# Sequence variants of a minibinder against TsaE

The target is the tRNA threonylcarbamoyladenosine biosynthesis protein TsaE from Spirochaetota.

Target sequence: MNLLSLSSKHTIKIGTMLGTFLQQGDVLALEGTLASGKTTFTKGIAQSLNIEEPITSPTFTLISEYYGKYTLYHMDVYRLDSVEDFLNLGVEEMLYGTGICIIEWSDKVKEALPPSTIHITLEIPENTDHRIITIKNWPYGEIVI

Starting binder sequence: MTKEQIKEFLKKYRKIRKYIQKNRNKKTKENMKELYALLYEYYLAWKGKVSYEEVMKKLKELQKKVMGV

In silico complex, binder last:
Amino acid sequence: MNLLSLSSKHTIKIGTMLGTFLQQGDVLALEGTLASGKTTFTKGIAQSLNIEEPITSPTFTLISEYYGKYTLYHMDVYRLDSVEDFLNLGVEEMLYGTGICIIEWSDKVKEALPPSTIHITLEIPENTDHRIITIKNWPYGEIVI
Amino acid sequence: MTKEQIKEFLKKYRKIRKYIQKNRNKKTKENMKELYALLYEYYLAWKGKVSYEEVMKKLKELQKKVMGV
């Protein structure tokens, strides 16, 4: 499924709309270059969960935890070297738990993620404020935005 | 780091995390941020960049501050 975002506000709106479908235990794997909108998209998800706290990238804490309709575990694995490093943080109880996990820079750790993981790629076409949002393994039916 | 050190850290880390989640208050955000910062220091200890003993000491201090034990 491919979605076009026209601005950072539109990226948040798309994230919010997709977030309304999420269920306990869902894992989202985010990919994209720096400034592709991964954290902006995560803000959209957080709004759908009624999370009032500002969402910031957890680059130096690896994990941030937020409370709303579901617990949101926001992870950033950019600074980890390997899948083994990721697993040695004891993250399995989050990945297979009742919260929502959002993992930025997830390519390094894909093989450790549940098979049901929803994969989201944000790409920047030609130096615009636009984003192409590609969603794979979406279990909730076709979405028209 | 040894397997025993890994088990010890993660057991206490999970105990503190579950306590904070169950006993939410106006310090929850601050305490959880501190806990996850210690998880990053644990990763650095795993990589040999900081002392495991110092990280465990900080974790025990956080436990006392948050849980009173």

All structures and binding outcomes here are computational predictions, and none has been measured.

## 1. Leu10→Asn

The starting binder serves as the first template. Its Leu10, in helix 1, grazes the target's Asn88, Leu89 and Gly90. Replacing it with asparagine is predicted to be damaging, so the template keeps leucine. The variant has no reliable modelled pose, but a polar amide may suit these particular surroundings less well than a hydrophobic side chain.

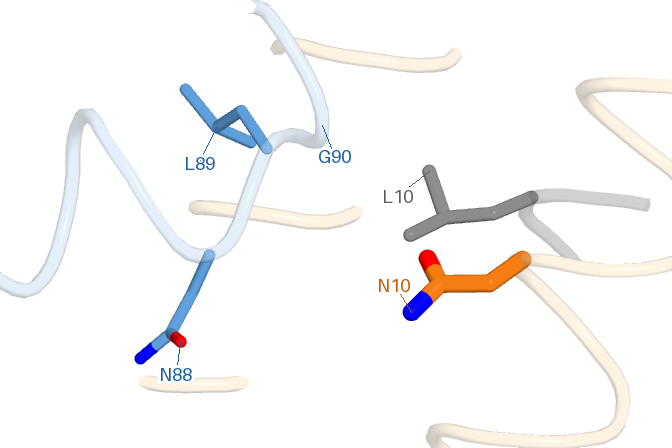
Leu10→Asn, with the old side chain in gray, the new one in orange, and target residues Asn88, Leu89 and Gly90 in blue. Throughout, dashed lines are the polar contacts of just the one model drawn; the discussion ignores those that don't recur across predictions.

## 2. Tyr36→Arg

In helix 2 of the binder, Tyr36 rests against the target's Ile63, Glu65 and Met94 and hydrogen-bonds to Glu65. Arginine here is predicted to destabilize the complex severely and is not kept. The binder can no longer be placed with confidence. Although arginine could in principle pair with a glutamate, it probably cannot replace an aromatic ring between two hydrophobic side chains.

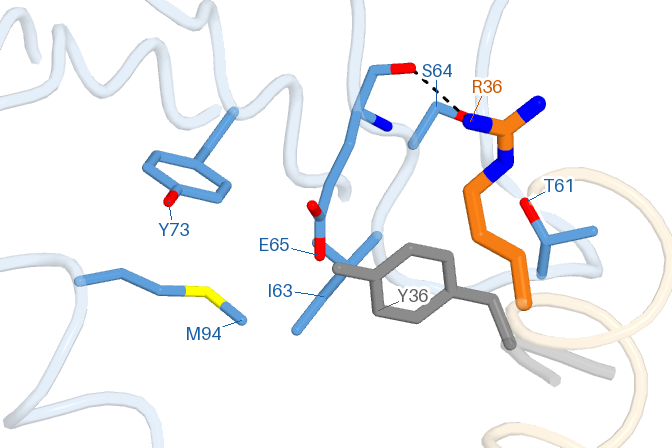
Tyr36→Arg beside target residues Ile63, Glu65, Tyr73 and Met94.

## 3. Arg14→Ile and Tyr36→Arg

This design combines arginine at position 36 with isoleucine at position 14 in helix 1. The template's Arg14 lies against the target's Glu93 and forms a salt bridge with it, while Tyr36 meets target Ile63, Glu65 and Met94. The result is expected to be a much weaker binder, and the template stands. No dependable pose emerges. Tyr36→Arg is very damaging alone, so the isoleucine's share is unclear.

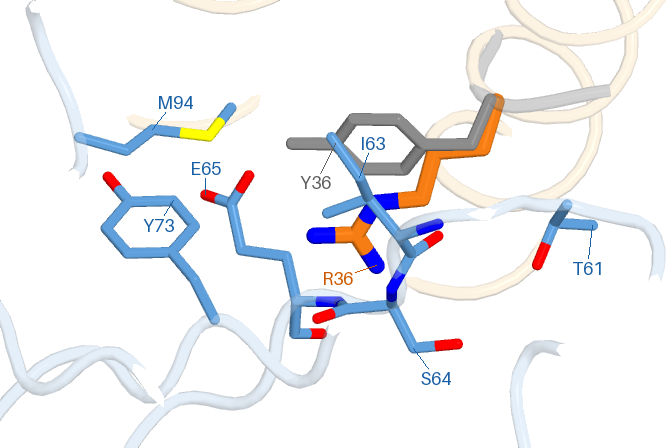
Tyr36→Arg in the double variant, overlaid on the template's pose near target Ile63, Glu65 and Met94.

## 4. Arg14→Asn

Here the binder's Arg14, the salt-bridge partner of target Glu93, changes on its own. Asparagine is predicted to destabilize the complex, and arginine stays. The new contacts are uncertain, but a short, neutral amide cannot form a salt bridge, which plausibly accounts for the loss.

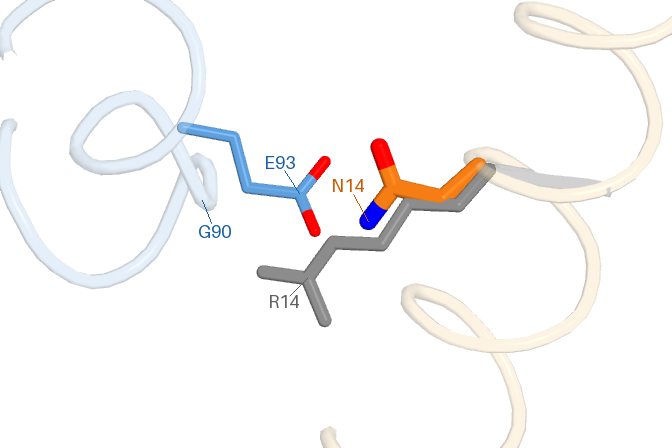
Arg14→Asn with target residues Gly90 and Glu93.

## 5. Leu10→Asp

Aspartate takes the place of the binder's Leu10, at the fringe of target Asn88, Leu89 and Gly90. The mutation is predicted to be highly damaging and is dropped. There is no trustworthy pose to inspect. One likely cost is that a carboxylate would have to shed water in a partly enclosed space.

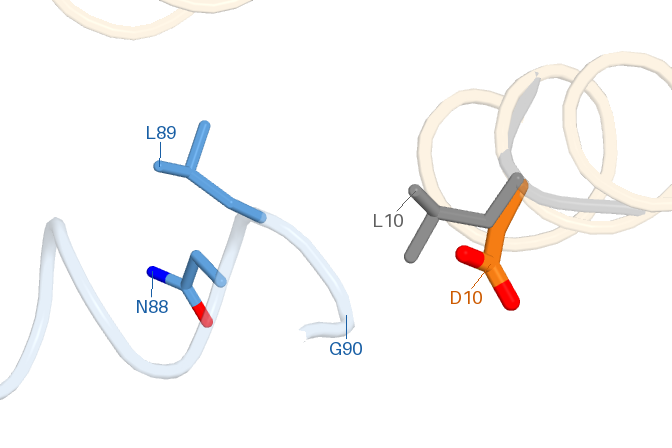
Leu10→Asp, overlaid on the template's pose beside target Asn88, Leu89 and Gly90.

## 6. Trp46→Arg

Trp46, in the binder's second helix, leans on the target's Asn88. With arginine in its place, the design is expected to be a far weaker binder, leaving the template unchanged. Its position on the target is unresolved. The trouble may lie in adding a long, positively charged side chain, so this does not establish that the ring is required.

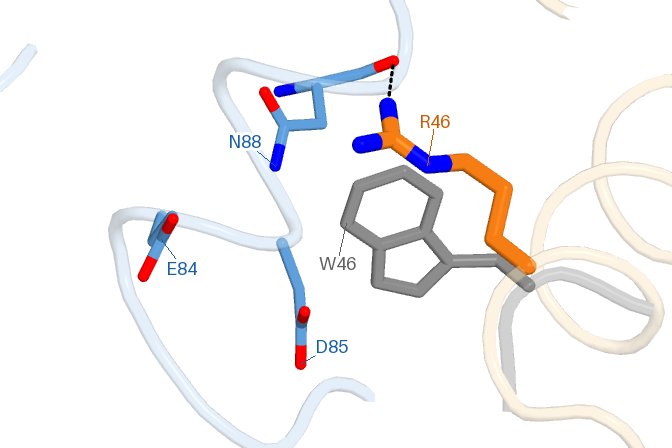
Trp46→Arg near target residues Glu84, Asp85 and Asn88.

## 7. Leu10→Phe

The binder's Leu10, in faint contact with target Asn88, Leu89 and Gly90, now becomes phenylalanine. This is predicted to destabilize the complex greatly, so leucine remains. No convincing arrangement of the two proteins is found. Hydrophobicity alone seems insufficient here, and the larger ring may crowd the site.

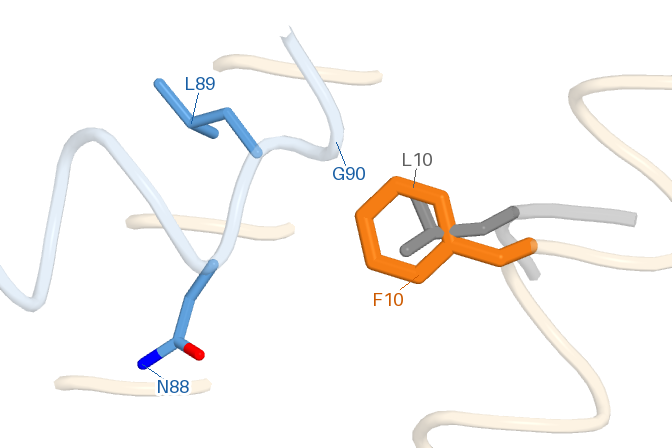
Leu10→Phe with target residues Asn88, Leu89 and Gly90.

## 8. Leu10→Ser and Tyr43→Lys

Serine replaces the binder's Leu10, which skims target residues 88 to 90, and lysine replaces Tyr43 in helix 2. That tyrosine hydrogen-bonds to the backbone of target Arg79 and sits against target Leu80 and Asp85. The pair is predicted to be very damaging, and neither mutation is kept. The pose is uncertain. Losing the tyrosine's packing and hydrogen bond is a plausible cause, but the two effects cannot be separated.

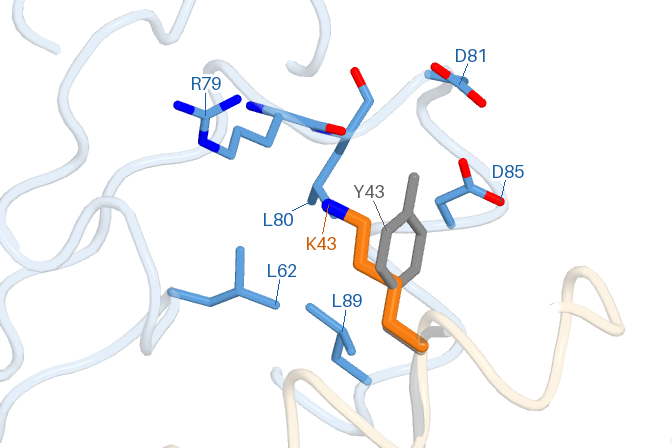
Tyr43→Lys in the double variant, overlaid on the template's pose near target Arg79, Leu80, Asp81 and Asp85.

## 9. Met32→Leu

Met32, early in the binder's second helix, contacts the target's Glu65. Leucine here is predicted to be advantageous, and this design becomes the template.

Leu32 still meets Glu65 and also reaches target Tyr67. Elsewhere, hydrogen bonds appear from binder Arg17 to target Tyr73 and from binder Tyr40 to target Arg79, while binder Lys47 stops packing against target Asp81. Leucine is branched and less flexible than methionine, so it may offer Tyr67 a firmer surface.

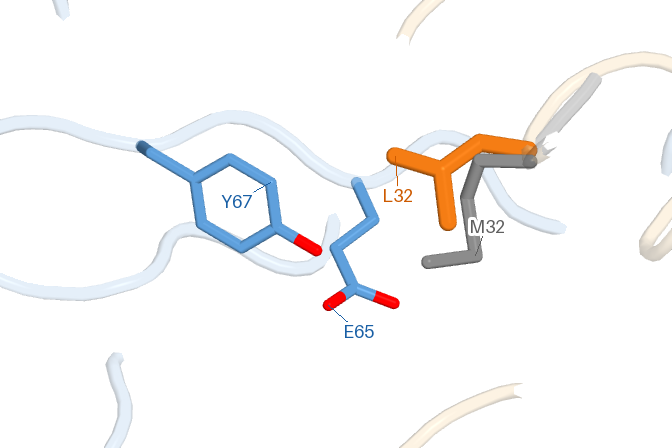
Met32→Leu beside target residues Glu65 and Tyr67.

## 10. Leu10→Asn and Trp46→Ser

Two binder residues near target Asn88 change together. Leu10, which brushes it, becomes asparagine, and Trp46, which rests on it, becomes serine. The combination is predicted to stabilize the complex, and both mutations join Leu32 in the template.

Asn10 hydrogen-bonds to the backbone of Asn88, whereas Ser46 has no lasting contact with the target. Binder Leu39 gains packing against target Ile63, as does binder Tyr40 against target Phe60. Asn10 was unfavorable in design 1, so context evidently matters. Removing the bulky tryptophan may let it approach the backbone, although Leu32 is also new since that design.

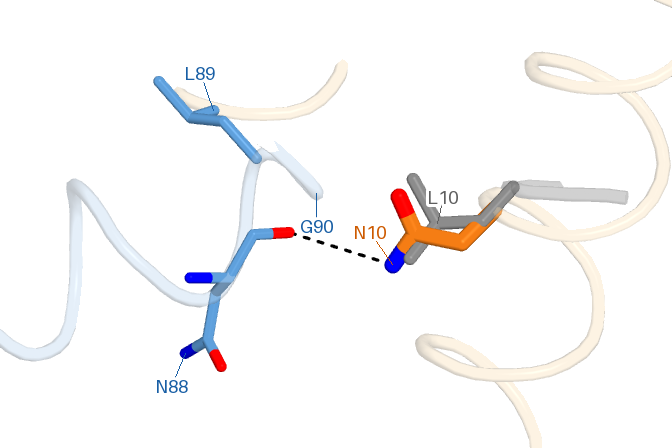
Leu10→Asn in the double variant, with target residues Asn88, Leu89 and Gly90.

## 11. Arg24→Met

Arg24 sits in the loop between the binder's helices and touches target Tyr67. The methionine variant is expected to be a much weaker binder and is set aside.

Met24 still touches Tyr67, but binder Gln21 and Thr28 lose their packing against that ring, and Gln21 also stops packing against target Glu65. A hydrophobic residue may shift the loop, though these changes do not clearly explain so large an effect.

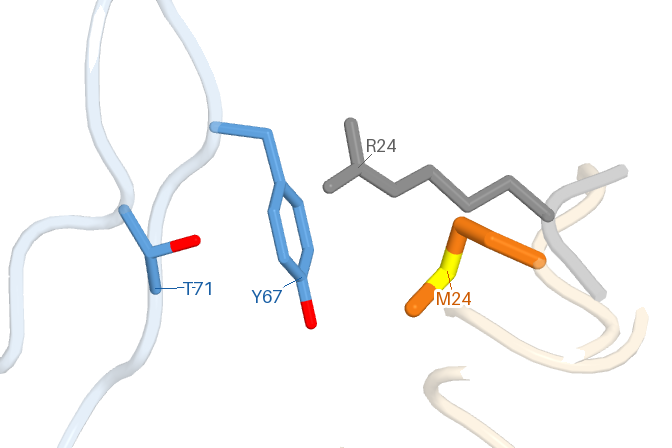
Arg24→Met near target residues Tyr67 and Thr71.

## 12. Gln21→Asn and Lys29→Met

In the template, Gln21 of helix 1 hydrogen-bonds to the target's Glu65 and Tyr73 and lies against Glu65 and Tyr67. Lys29 of helix 2 forms a salt bridge with target Glu53. Changing them to asparagine and methionine is predicted to be damaging, so neither is carried forward.

Asn21 only grazes Tyr67, while Met29 settles against that ring and binder Thr28 loses contact with it. Binder Lys33 takes over the bridge to Glu53. Asparagine is probably too short to keep glutamine's hydrogen bonds, but either mutation could contribute.

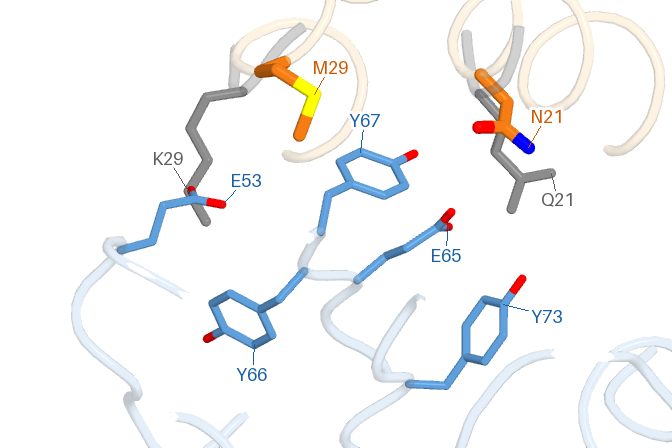
Gln21→Asn and Lys29→Met with target residues Glu53, Glu65, Tyr67 and Tyr73.

## 13. Leu39→Phe

Leu39, midway along the binder's second helix, nestles against target Ile63 and Leu89. Phenylalanine is predicted to destabilize the complex sharply, and the template retains leucine. The new contacts cannot be assigned reliably. Leucine may already fill this hydrophobic space, leaving too little room for a rigid ring.

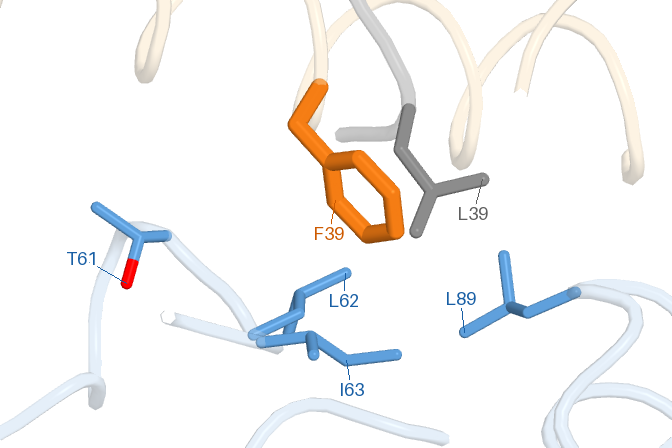
Leu39→Phe among target residues Thr61, Leu62, Ile63 and Leu89.

## 14. Tyr43→Glu

Glutamate replaces the binder's Tyr43, which bonds to the backbone of target Arg79 and lies against target Leu80 and Asp85. The mutation is predicted to be severely damaging and is discarded. No credible pose results. Glutamate probably loses both the ring's packing and its hydroxyl's hydrogen bond, while bringing negative charge close to the target's Asp81 and Asp85.

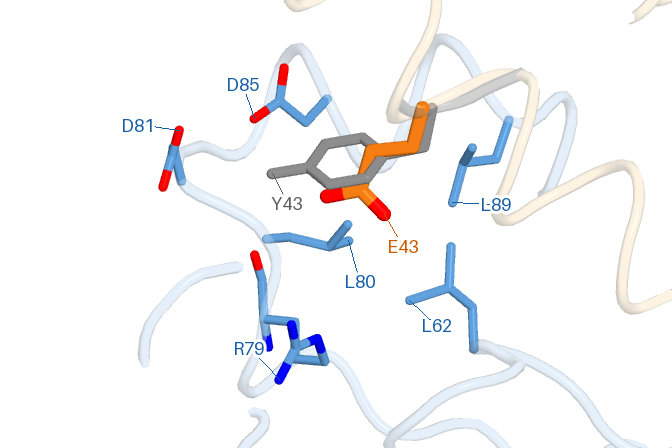
Tyr43→Glu, overlaid on the template's pose near target Arg79, Leu80, Asp81 and Asp85.

## 15. Arg17→Val and Tyr36→Leu

Arg17, in the binder's first helix, forms a salt bridge with target Glu93, hydrogen-bonds to target Tyr73 and touches target Met94. Binder Tyr36 also meets Met94, along with target Ile63 and Glu65. With valine and leucine at these positions, the design is expected to be a far weaker binder, and the template holds.

The binding geometry is unclear. Both replacements are smaller and cannot make side-chain hydrogen bonds, which may explain the result, though neither can be singled out.

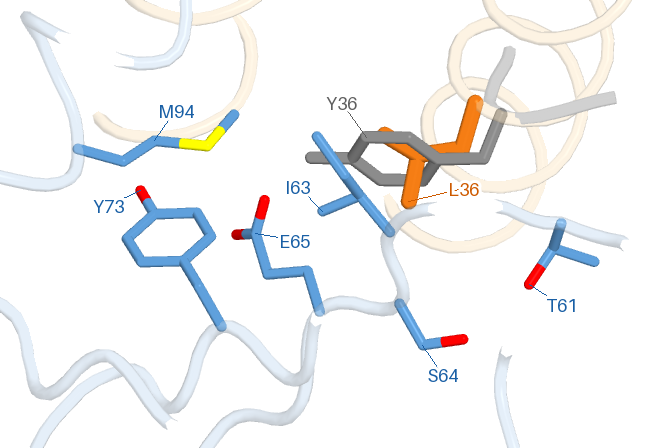
Tyr36→Leu in the double variant, beside target Ile63, Glu65, Tyr73 and Met94.

## 16. Tyr13→Phe

Tyr13, in helix 1 of the binder, makes only glancing contact with target Leu89 and Met94. Phenylalanine removes its hydroxyl. This is predicted to be advantageous, and the mutation enters the template.

Phe13 has no persistent target contact. Binder Lys27 now meets target Tyr67 in place of Arg24 and Thr28, binder Tyr40 gains contact with target Thr61, and binder Gln21 stops packing against target Glu65. These shifts offer no clear explanation, but removing a polar group near hydrophobic residues may help the helices settle.

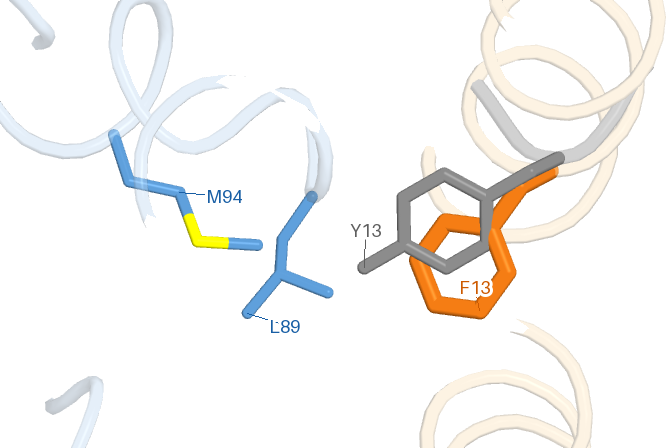
Tyr13→Phe near target residues Leu89 and Met94.

## 17. Arg17→Glu

This mutation reverses the charge of the binder's Arg17, which engages target Tyr73, Glu93 and Met94. It is predicted to destabilize the complex greatly, so arginine is retained. The variant has no well-defined pose. The likely reason is that attraction to Glu93 turns into repulsion, with the target's Glu65 also nearby.

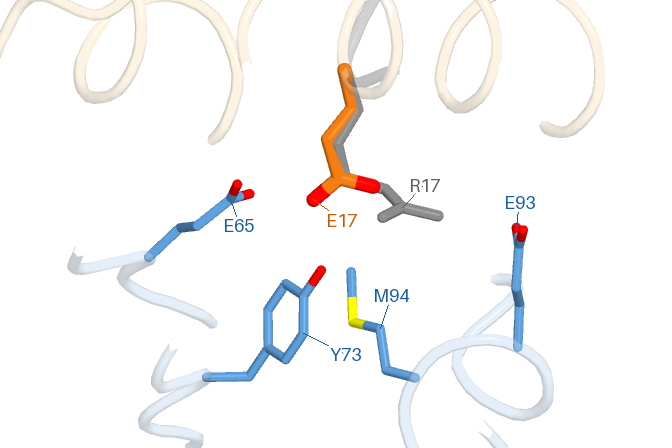
Arg17→Glu, overlaid on the template's pose with target Glu65, Tyr73, Glu93 and Met94.

## The final design and what the predictions favor

The best overall is design 16, which carries Leu10→Asn, Tyr13→Phe, Met32→Leu and Trp46→Ser. Its interface is modelled with confidence, and it is expected to be a much stronger binder than the starting sequence.

Final binder sequence: MTKEQIKEFNKKFRKIRKYIQKNRNKKTKENLKELYALLYEYYLASKGKVSYEEVMKKLKELQKKVMGV

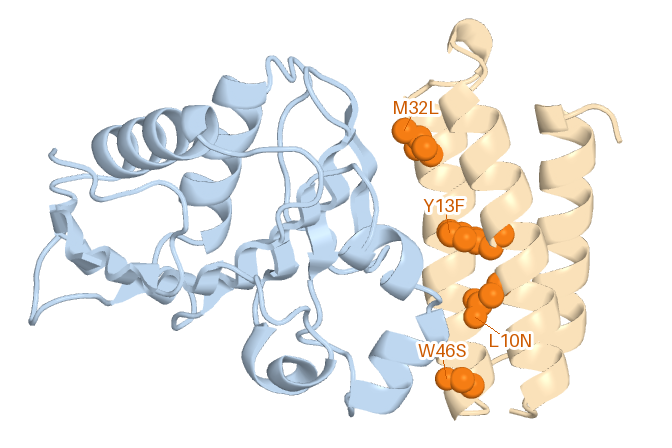
The final complex, with the target in pale blue, the binder in pale orange, and side chains that differ from the start as orange spheres.

The predictions favor a binder whose second helix presents tyrosines and leucines to TsaE. Tyr36 covers the target's Ile63 and Met94 while bonding to Glu65, and Tyr43 combines packing with a bond to the backbone of target Arg79. Leucine is preferred to methionine at position 32 and to phenylalanine at 39. Binder Tyr40 and Tyr42 add further contacts, though neither was varied.

Around this core, long polar and basic side chains are favored. The binder's Arg14, Arg17 and Lys18 pair with target Glu93, its Lys47 pairs with target Asp81 and Asp85, and its Gln21 reaches target Glu65 and Tyr73. Phenylalanine is preferred to tyrosine at binder position 13, and Asn10, which bonds to the backbone of target Asn88, is favored in combination with Ser46.

On the binder, the predictions argue against acidic residues at positions 10, 17 and 43, phenylalanine at 10 and 39, arginine at 36 and 46, asparagine at 14 and methionine at 24. They also favor judging neighboring positions together, since a mutation that is damaging alone can belong to an advantageous combination.